A helical minibinder against a ThiS family protein

A tyrosine on a loop of the target, a ThiS family protein from Syntrophorhabdaceae, was the landmark of this site. Around it lay a hydrophobic surface, an adjoining lysine and glutamate, and a tail rich in isoleucine and glycine.

Target sequence: MKIKIKTTIAIQGMPSEVALEAGTLRDLLDMLLRGSYFAKEVIDRRTGELVLDGLFQVHLNDLPYLQLPDGMETKLRDGDVVTLSPILIGGG

Starting binder, 86 residues: SPSLREKERILREGSELIEKLKKEGRSTRSDRRELILLLIAIAEVNPEAAERAYNEFEEGEVSKEAIALLEALFEKYKKFVKKRRQ

Predicted complex (target, then binder):
Amino acid sequence: MKIKIKTTIAIQGMPSEVALEAGTLRDLLDMLLRGSYFAKEVIDRRTGELVLDGLFQVHLNDLPYLQLPDGMETKLRDGDVVTLSPILIGGG
Amino acid sequence: SPSLREKERILREGSELIEKLKKEGRSTRSDRRELILLLIAIAEVNPEAAERAYNEFEEGEVSKEAIALLEALFEKYKKFVKKRRQ
Repeated sequence: MKIKIKTTIAIQGMPSEVALEAGTLRDLLDMLLRGSYFAKEVIDRRTGELVLDGLFQVHLNDLPYLQLPDGMETKLRDGDVVTLSPILIGGG
Repeated sequence: SPSLREKERILREGSELIEKLKKEGRSTRSDRRELILLLIAIAEVNPEAAERAYNEFEEGEVSKEAIALLEALFEKYKKFVKKRRQ
């Protein structure tokens, strides 16, 4: 399946489209972010899991992932659009 | 791709952050967080420099070397934004 990636800012090395066999929103985000130079900012060091709500808002087909019944474990479908948006928190 | 408004916001907020860090010589946890977001936003013009800047910035005292890396990268981003307007 093919997943479209949108960002509200340019992110180095971020593809506009990803070919994926089968997987969840989490699987996609792991693929995209673990290799980045800022990975430790989005990985919980204790659990090794992604924690994005400190740096990024994530939408699946324009819906915040926290509003999805399965959240990050939502299975992706061909043509889904995932949007990464930086969070401006802490006065910024 | 960032909109023109978003690029202008990055330029404004990035300038303000750099001036704050230079004036105070220190970074708070909040400053470091804003720095990381700035580096993510501007990294495309020199990804290796963005990684070096990320590694040089810690919470606390801000070195002249870290500021110089950040300024050089940010200036490159300014030029990059101008060229894309063409």

The starting binder met that tyrosine, Tyr37, with its second and third helices. All structures and effects on binding described here were computed, not measured. Each mutant carried one or two swaps in the binder and was compared with the parent, the best design so far, which it replaced only if it ranked clearly higher.

1. The short version for Glu6 to Gln with Ile36 to Val: likely better binding. In helix 1, position 6 traded target Ile9 for Leu88. In helix 2, the smaller Val36 stayed against target Glu41 but let go of Leu55. Binder Glu13 and Leu37 gained contacts with target Ile89 and Ile87, respectively, while backbone hydrogen bonds to target Tyr37 disappeared. The binder seemed to have settled toward the hydrophobic tail, though neither swap could be credited alone. Both were carried forward.

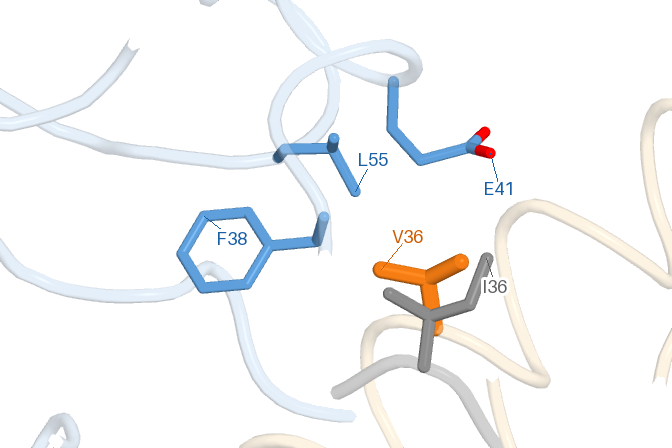
Ile36 to Val beside target Phe38, Glu41 and Leu55, with the old side chain gray, the new one orange and target residues blue. Dashes in these pictures mark polar contacts in a single prediction; the text counts only contacts that most of the models share.

2. As a result of Gln6 to Arg and Val36 to Lys, predicted affinity fell sharply. Gln6 had rested on target Leu88 and Val36 on Glu41, but the mutant could not be docked reliably. A long, charged lysine may have fitted the space at 36 poorly despite the nearby acid, although the arginine could also have been responsible.

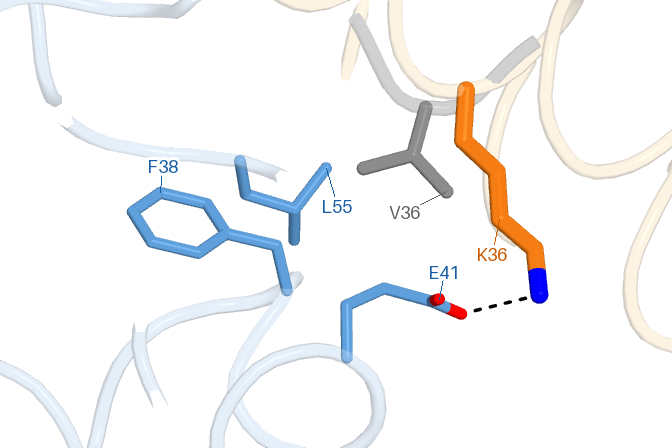
Val36 to Lys with target Phe38, Glu41 and Leu55.

3. Under the Glu58 to Phe swap, interaction with the target was predicted to be essentially unaffected. Neither side chain at this loop position made lasting contact with the target, and elsewhere binder Pro2 slipped off target Ile9. The parent was retained.

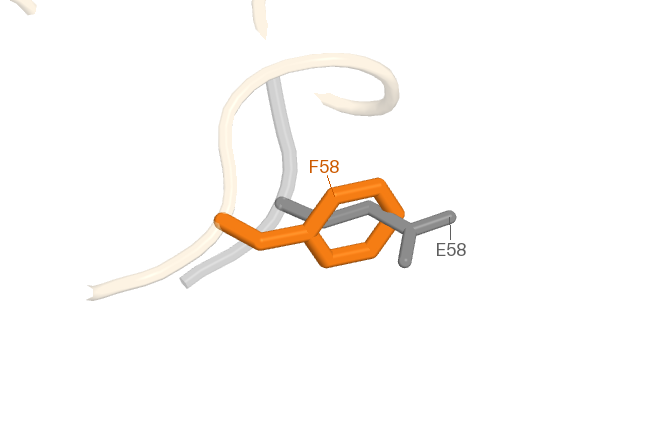
Glu58 to Phe, with no target residue close enough to draw.

4. For Glu13 to Asp with Glu51 to Lys, the short version was likely no change in binding. The shorter Asp13 in helix 1 only grazed target Ile89, and binder Gln6 lost target Leu88. In helix 3, Lys51 lay against target Tyr37 as the glutamate had, suggesting that this contact relied on the side chain's carbon stem more than its charge. Neither swap was kept.

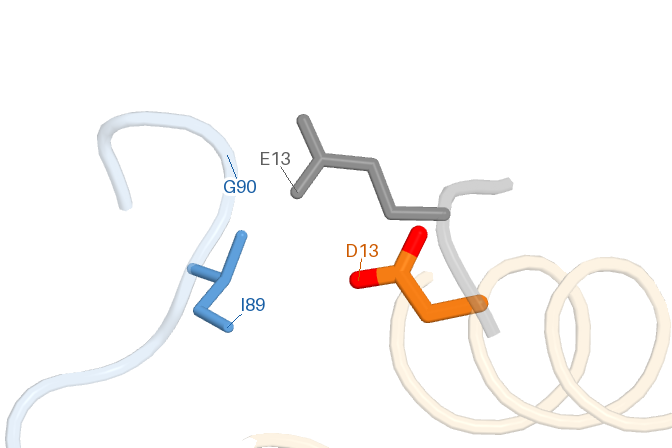
Glu13 to Asp next to target Ile89 and Gly90.

5. As a result of Glu8 to Leu, predicted affinity was neither gained nor lost. This helix 1 position had no persistent target contact before or after, so the added hydrophobic surface apparently found nothing to cover. The parent stood.

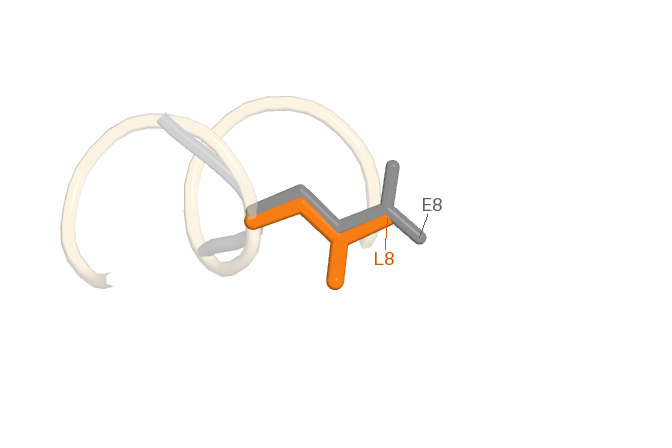
Glu8 to Leu, with the old binder laid onto the new pose and no target residue near enough to draw.

6. With Ile40 to Val, interaction was predicted to be disfavoured. Ile40 had reached from helix 2 into a hydrophobic patch formed by target Ile9, Phe38 and Pro86. Removing a single methylene group left the model without a dependable binding arrangement. Because the swap came alone, it was direct evidence that this position mattered, probably because valine underfilled the patch.

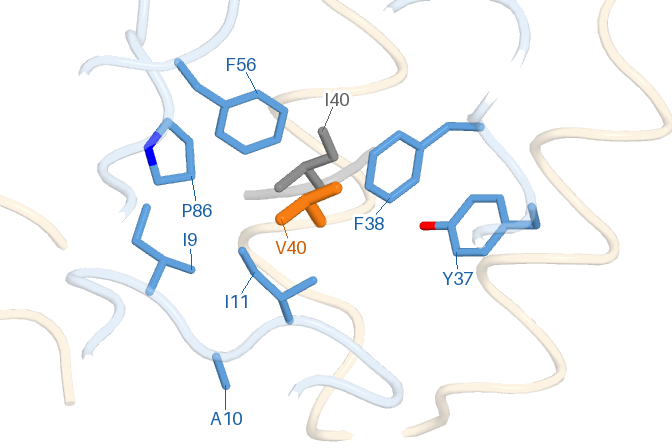
Ile40 to Val among target Ile9, Ile11, Tyr37, Phe38, Phe56 and Pro86.

7. Arg9 to His with Tyr54 to Gln, in short: likely much worse binding. In the parent, Arg9 of helix 1 touched target Gly90, while Tyr54 of helix 3 lay against target Tyr37, Phe38, Lys40 and Glu41 and hydrogen-bonded to Glu41. The mutant's placement was uncertain. Losing the broad aromatic ring was a plausible cause, but was not tested separately.

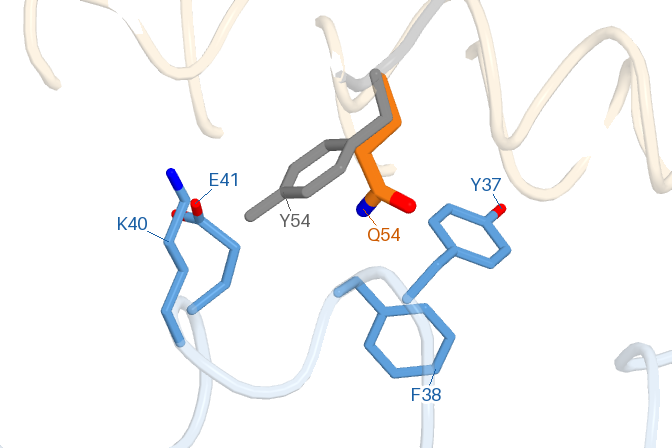
Tyr54 to Gln near target Tyr37, Phe38, Lys40 and Glu41, with the mutant laid onto the earlier design's pose.

8. Following Val36 to Tyr and Glu48 to Tyr, much of the predicted affinity was lost. Val36 had sat against target Glu41, whereas Glu48 in helix 3 only brushed target Gln12. No trustworthy complex emerged. Crowding by a large ring at the more closely engaged position 36 was the likelier explanation, though an unproven one.

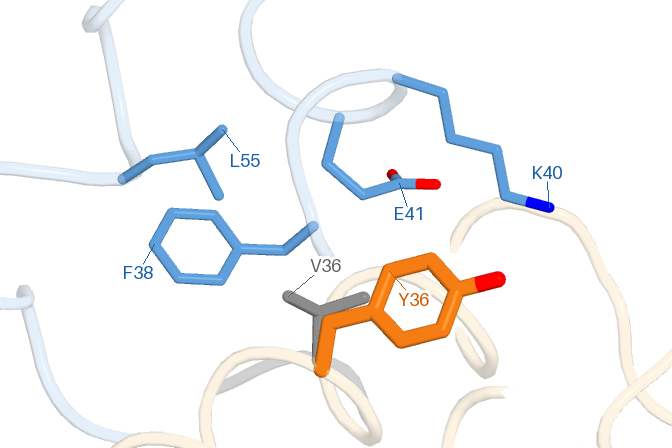
Val36 to Tyr with target Phe38, Lys40, Glu41 and Leu55.

9. Under Ile40 to Phe and Tyr54 to Phe, the modelled interaction was disfavoured. The mutant had no well-defined position on the target. One swap put a rigid ring where isoleucine had fitted against target Ile9, Phe38 and Pro86, and the other removed the hydroxyl available to bond with target Glu41. Either could have outweighed the added hydrophobicity.

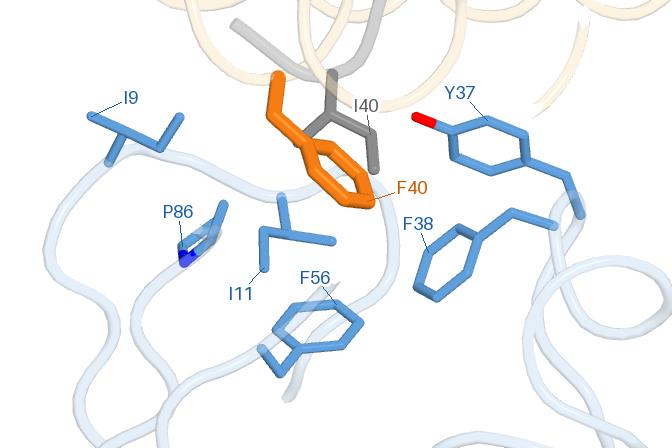
Ile40 to Phe amid target Ile9, Ile11, Tyr37, Phe38, Phe56 and Pro86.

10. The short version for Val36 to Met with Glu51 to Gln: likely worse binding. The old residues had touched target Glu41 and Tyr37, respectively, but the new contacts could not be assigned with confidence. Since position 51 had accepted lysine in mutant 4, suspicion fell more on methionine, which is longer and more flexible than valine or isoleucine.

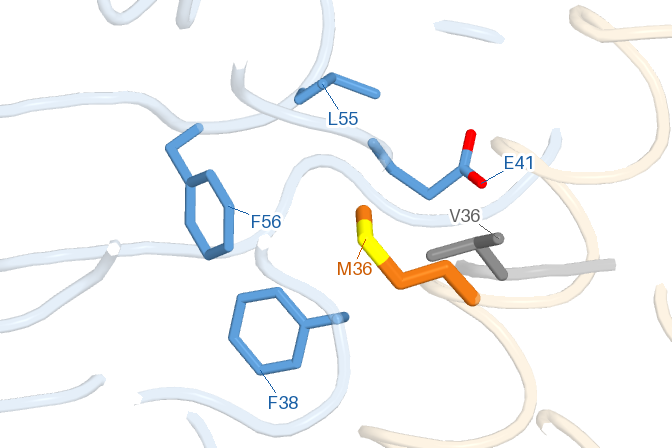
Val36 to Met alongside target Phe38, Glu41, Leu55 and Phe56.

11. As a result of Ile40 to Arg and Glu48 to Asn, computed affinity dropped steeply. No convincing docking was found. Glu48 had made only marginal contact with target Gln12, so the more probable cost was placing a charged group against the hydrophobic patch around target Phe38.

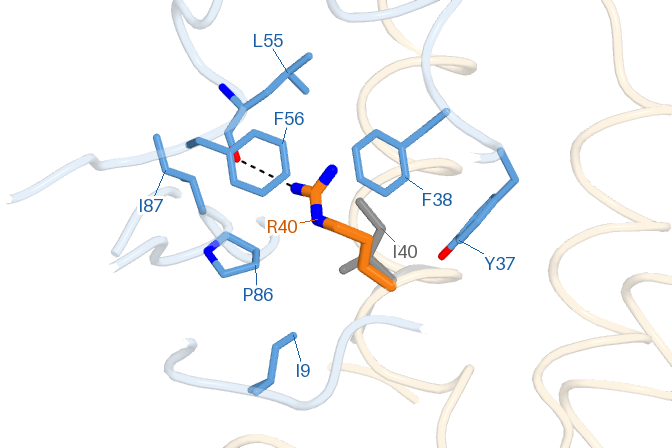
Ile40 to Arg with target Ile9, Tyr37, Phe38, Leu55, Phe56, Pro86 and Ile87.

12. With Arg32 to Lys and Val36 to Pro, interaction was predicted to be strongly disfavoured. Both helix 2 residues had engaged target Glu41, Arg32 through a salt bridge that also brought it near the like charge of target Lys40. The mutant's binding mode was unresolved. Lysine preserved the charge, whereas proline lacks a backbone amide hydrogen and may have distorted the helix.

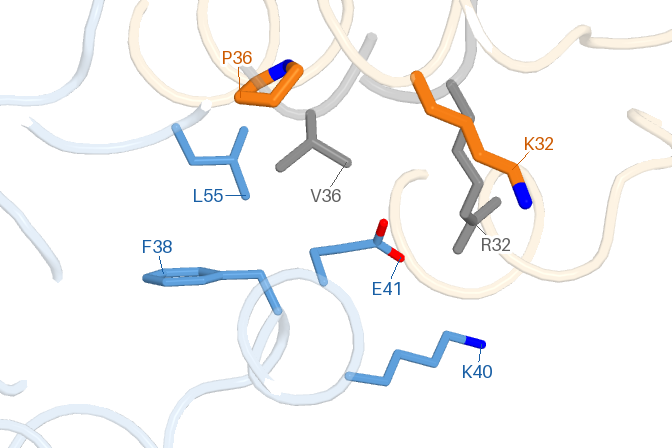
Val36 to Pro and Arg32 to Lys near target Phe38, Lys40, Glu41 and Leu55, with the mutant laid onto the earlier design's pose.

13. Glu19 to Lys with Ala43 to Gly, in short: likely better binding. Position 19 in helix 1 had no regular target contact in either form, and glycine removed the faint contact between helix 2's Ala43 and target Tyr37. Extra room beside that ring might have helped, but the contacts did not explain the gain. This mutant became the parent.

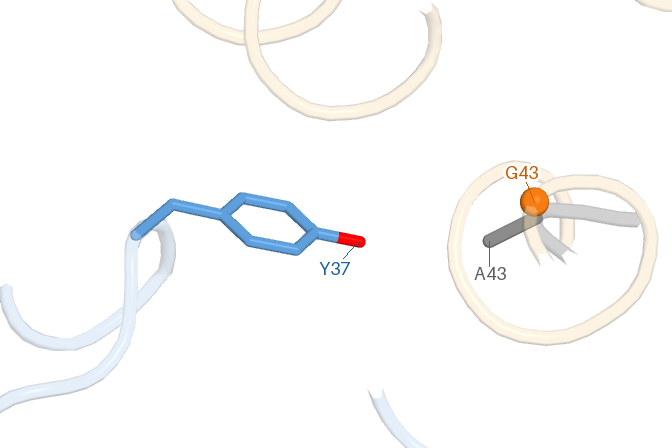
Ala43 to Gly beside target Tyr37.

14. As a result of Glu58 to Phe on the new parent, predicted affinity rose substantially. The loop residue still made no lasting target contact, yet the interface shifted elsewhere. Binder Glu34 gained a hydrogen bond to the backbone of target Gly90, binder Glu44 met target Ile9, and binder Pro47 met target Ala10. Binder Arg32 also ceased to crowd the like-charged target Lys40. The effect appeared indirect and, given mutant 3, dependent on the background. The swap was carried forward.

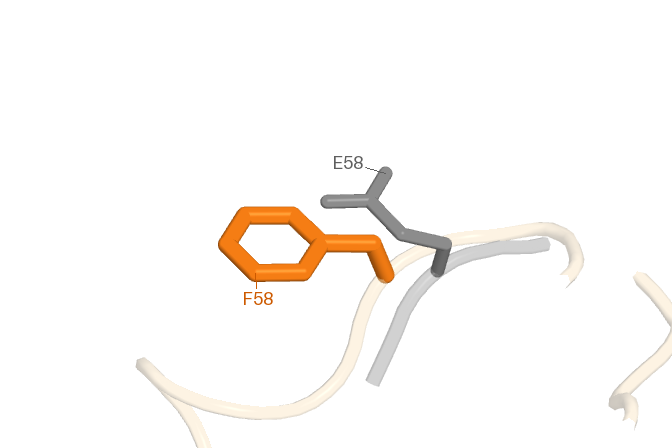
Glu58 to Phe, with no target residue within drawing range.

15. Under Glu51 to Lys and Glu59 to Lys, the modelled interaction was heavily disfavoured. Lys51 preserved the contacts with target Gln12 and Tyr37, but Lys59, in a loop, lost the salt bridge that glutamate had made with target Arg45. Because Lys51 had been tolerated in an earlier parent, the broken ion pair was the likelier cause.

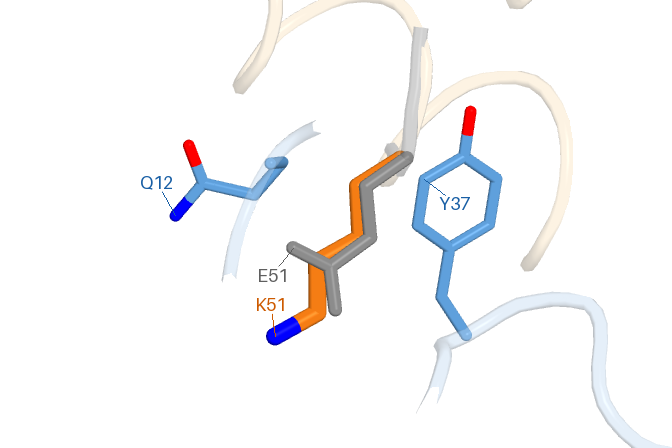
Glu51 to Lys against target Gln12 and Tyr37.

16. The short version for Arg9 to His with Leu38 to Phe: likely no change in binding. His9 exchanged a hydrogen bond to the backbone of target Gly90 for contact with Ile89, which position 38 in helix 2 no longer reached. Binder Ile10, Glu13 and Glu34 also lost contacts with the tail, while binder Pro2 found target Leu88 and binder Arg29 bonded to the backbone of target Lys40. Gains and losses apparently balanced, and the parent stayed.

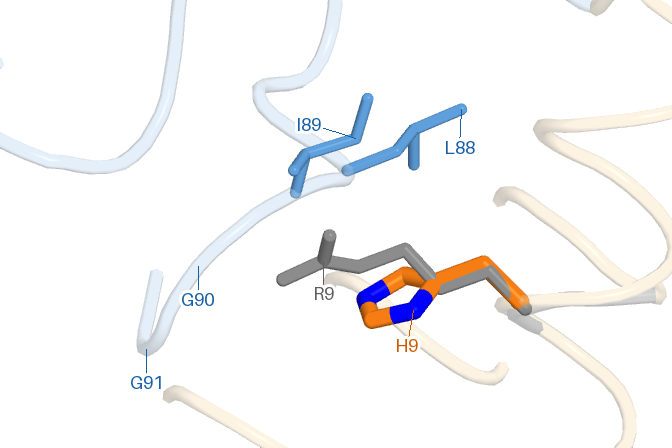
Arg9 to His along target Leu88, Ile89, Gly90 and Gly91.

17. Following Arg29 to Glu and Leu37 to Lys, both in helix 2, predicted affinity declined. Glu29 removed a like-charge approach to target Arg45 but formed no stable contact in its place. Lys37 kept leucine's contacts with target Leu55, Ile87 and Ile89 and added Leu88. Binder Arg9 gained a hydrogen bond to the backbone of target Ile89, while binder Val36 lost target Phe38. A charge among hydrophobic side chains may have cost more than the new contacts returned. Neither swap was kept.

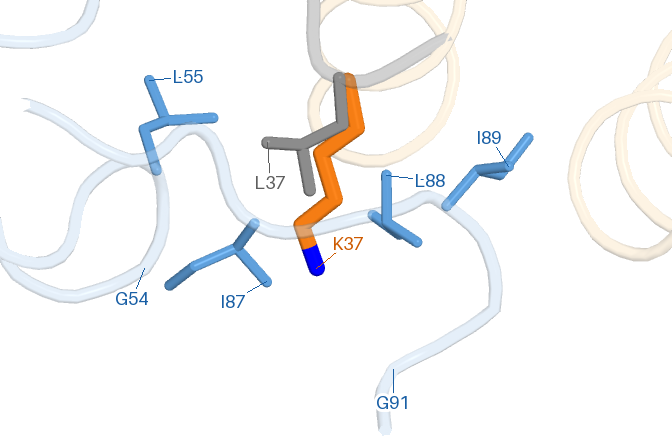
Leu37 to Lys among target Gly54, Leu55, Ile87, Leu88, Ile89 and Gly91.

The best design overall was mutant 14, which combined Glu6 to Gln, Glu19 to Lys, Ile36 to Val, Ala43 to Gly and Glu58 to Phe. Its interface was modelled with confidence, and it was predicted to bind far better than the starting design.

Final binder: SPSLRQKERILREGSELIKKLKKEGRSTRSDRRELVLLLIAIGEVNPEAAERAYNEFFEGEVSKEAIALLEALFEKYKKFVKKRRQ

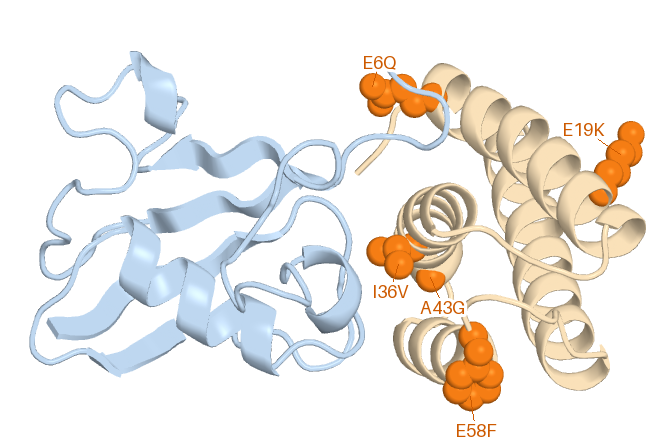
The final complex, with the target pale blue, the binder pale orange and side chains that differ from the start as orange spheres.

For this target, the predictions favoured a closely fitted aliphatic centre on helix 2 of the binder: isoleucine at 40 against target Ile11, Phe38 and Pro86, a compact branched residue at 36 against Phe38 and Glu41, and leucine at 37 against Leu55, Ile87 and Ile89. Around it, they favoured keeping binder Tyr54 against target Tyr37 and Glu41, binder Arg32 paired with target Glu41, and binder Glu59 paired with target Arg45. Gly43 and Phe58 belonged to the preferred binder without engaging the target directly, while its contacts at 9, 13 and 51 looked more forgiving.

The changes to avoid were shrinking binder position 40 and, on the weaker evidence of paired swaps, placing rings or charges at 40, long side chains or proline at 36, or lysine at 37 or 59, and replacing the tyrosine at 54.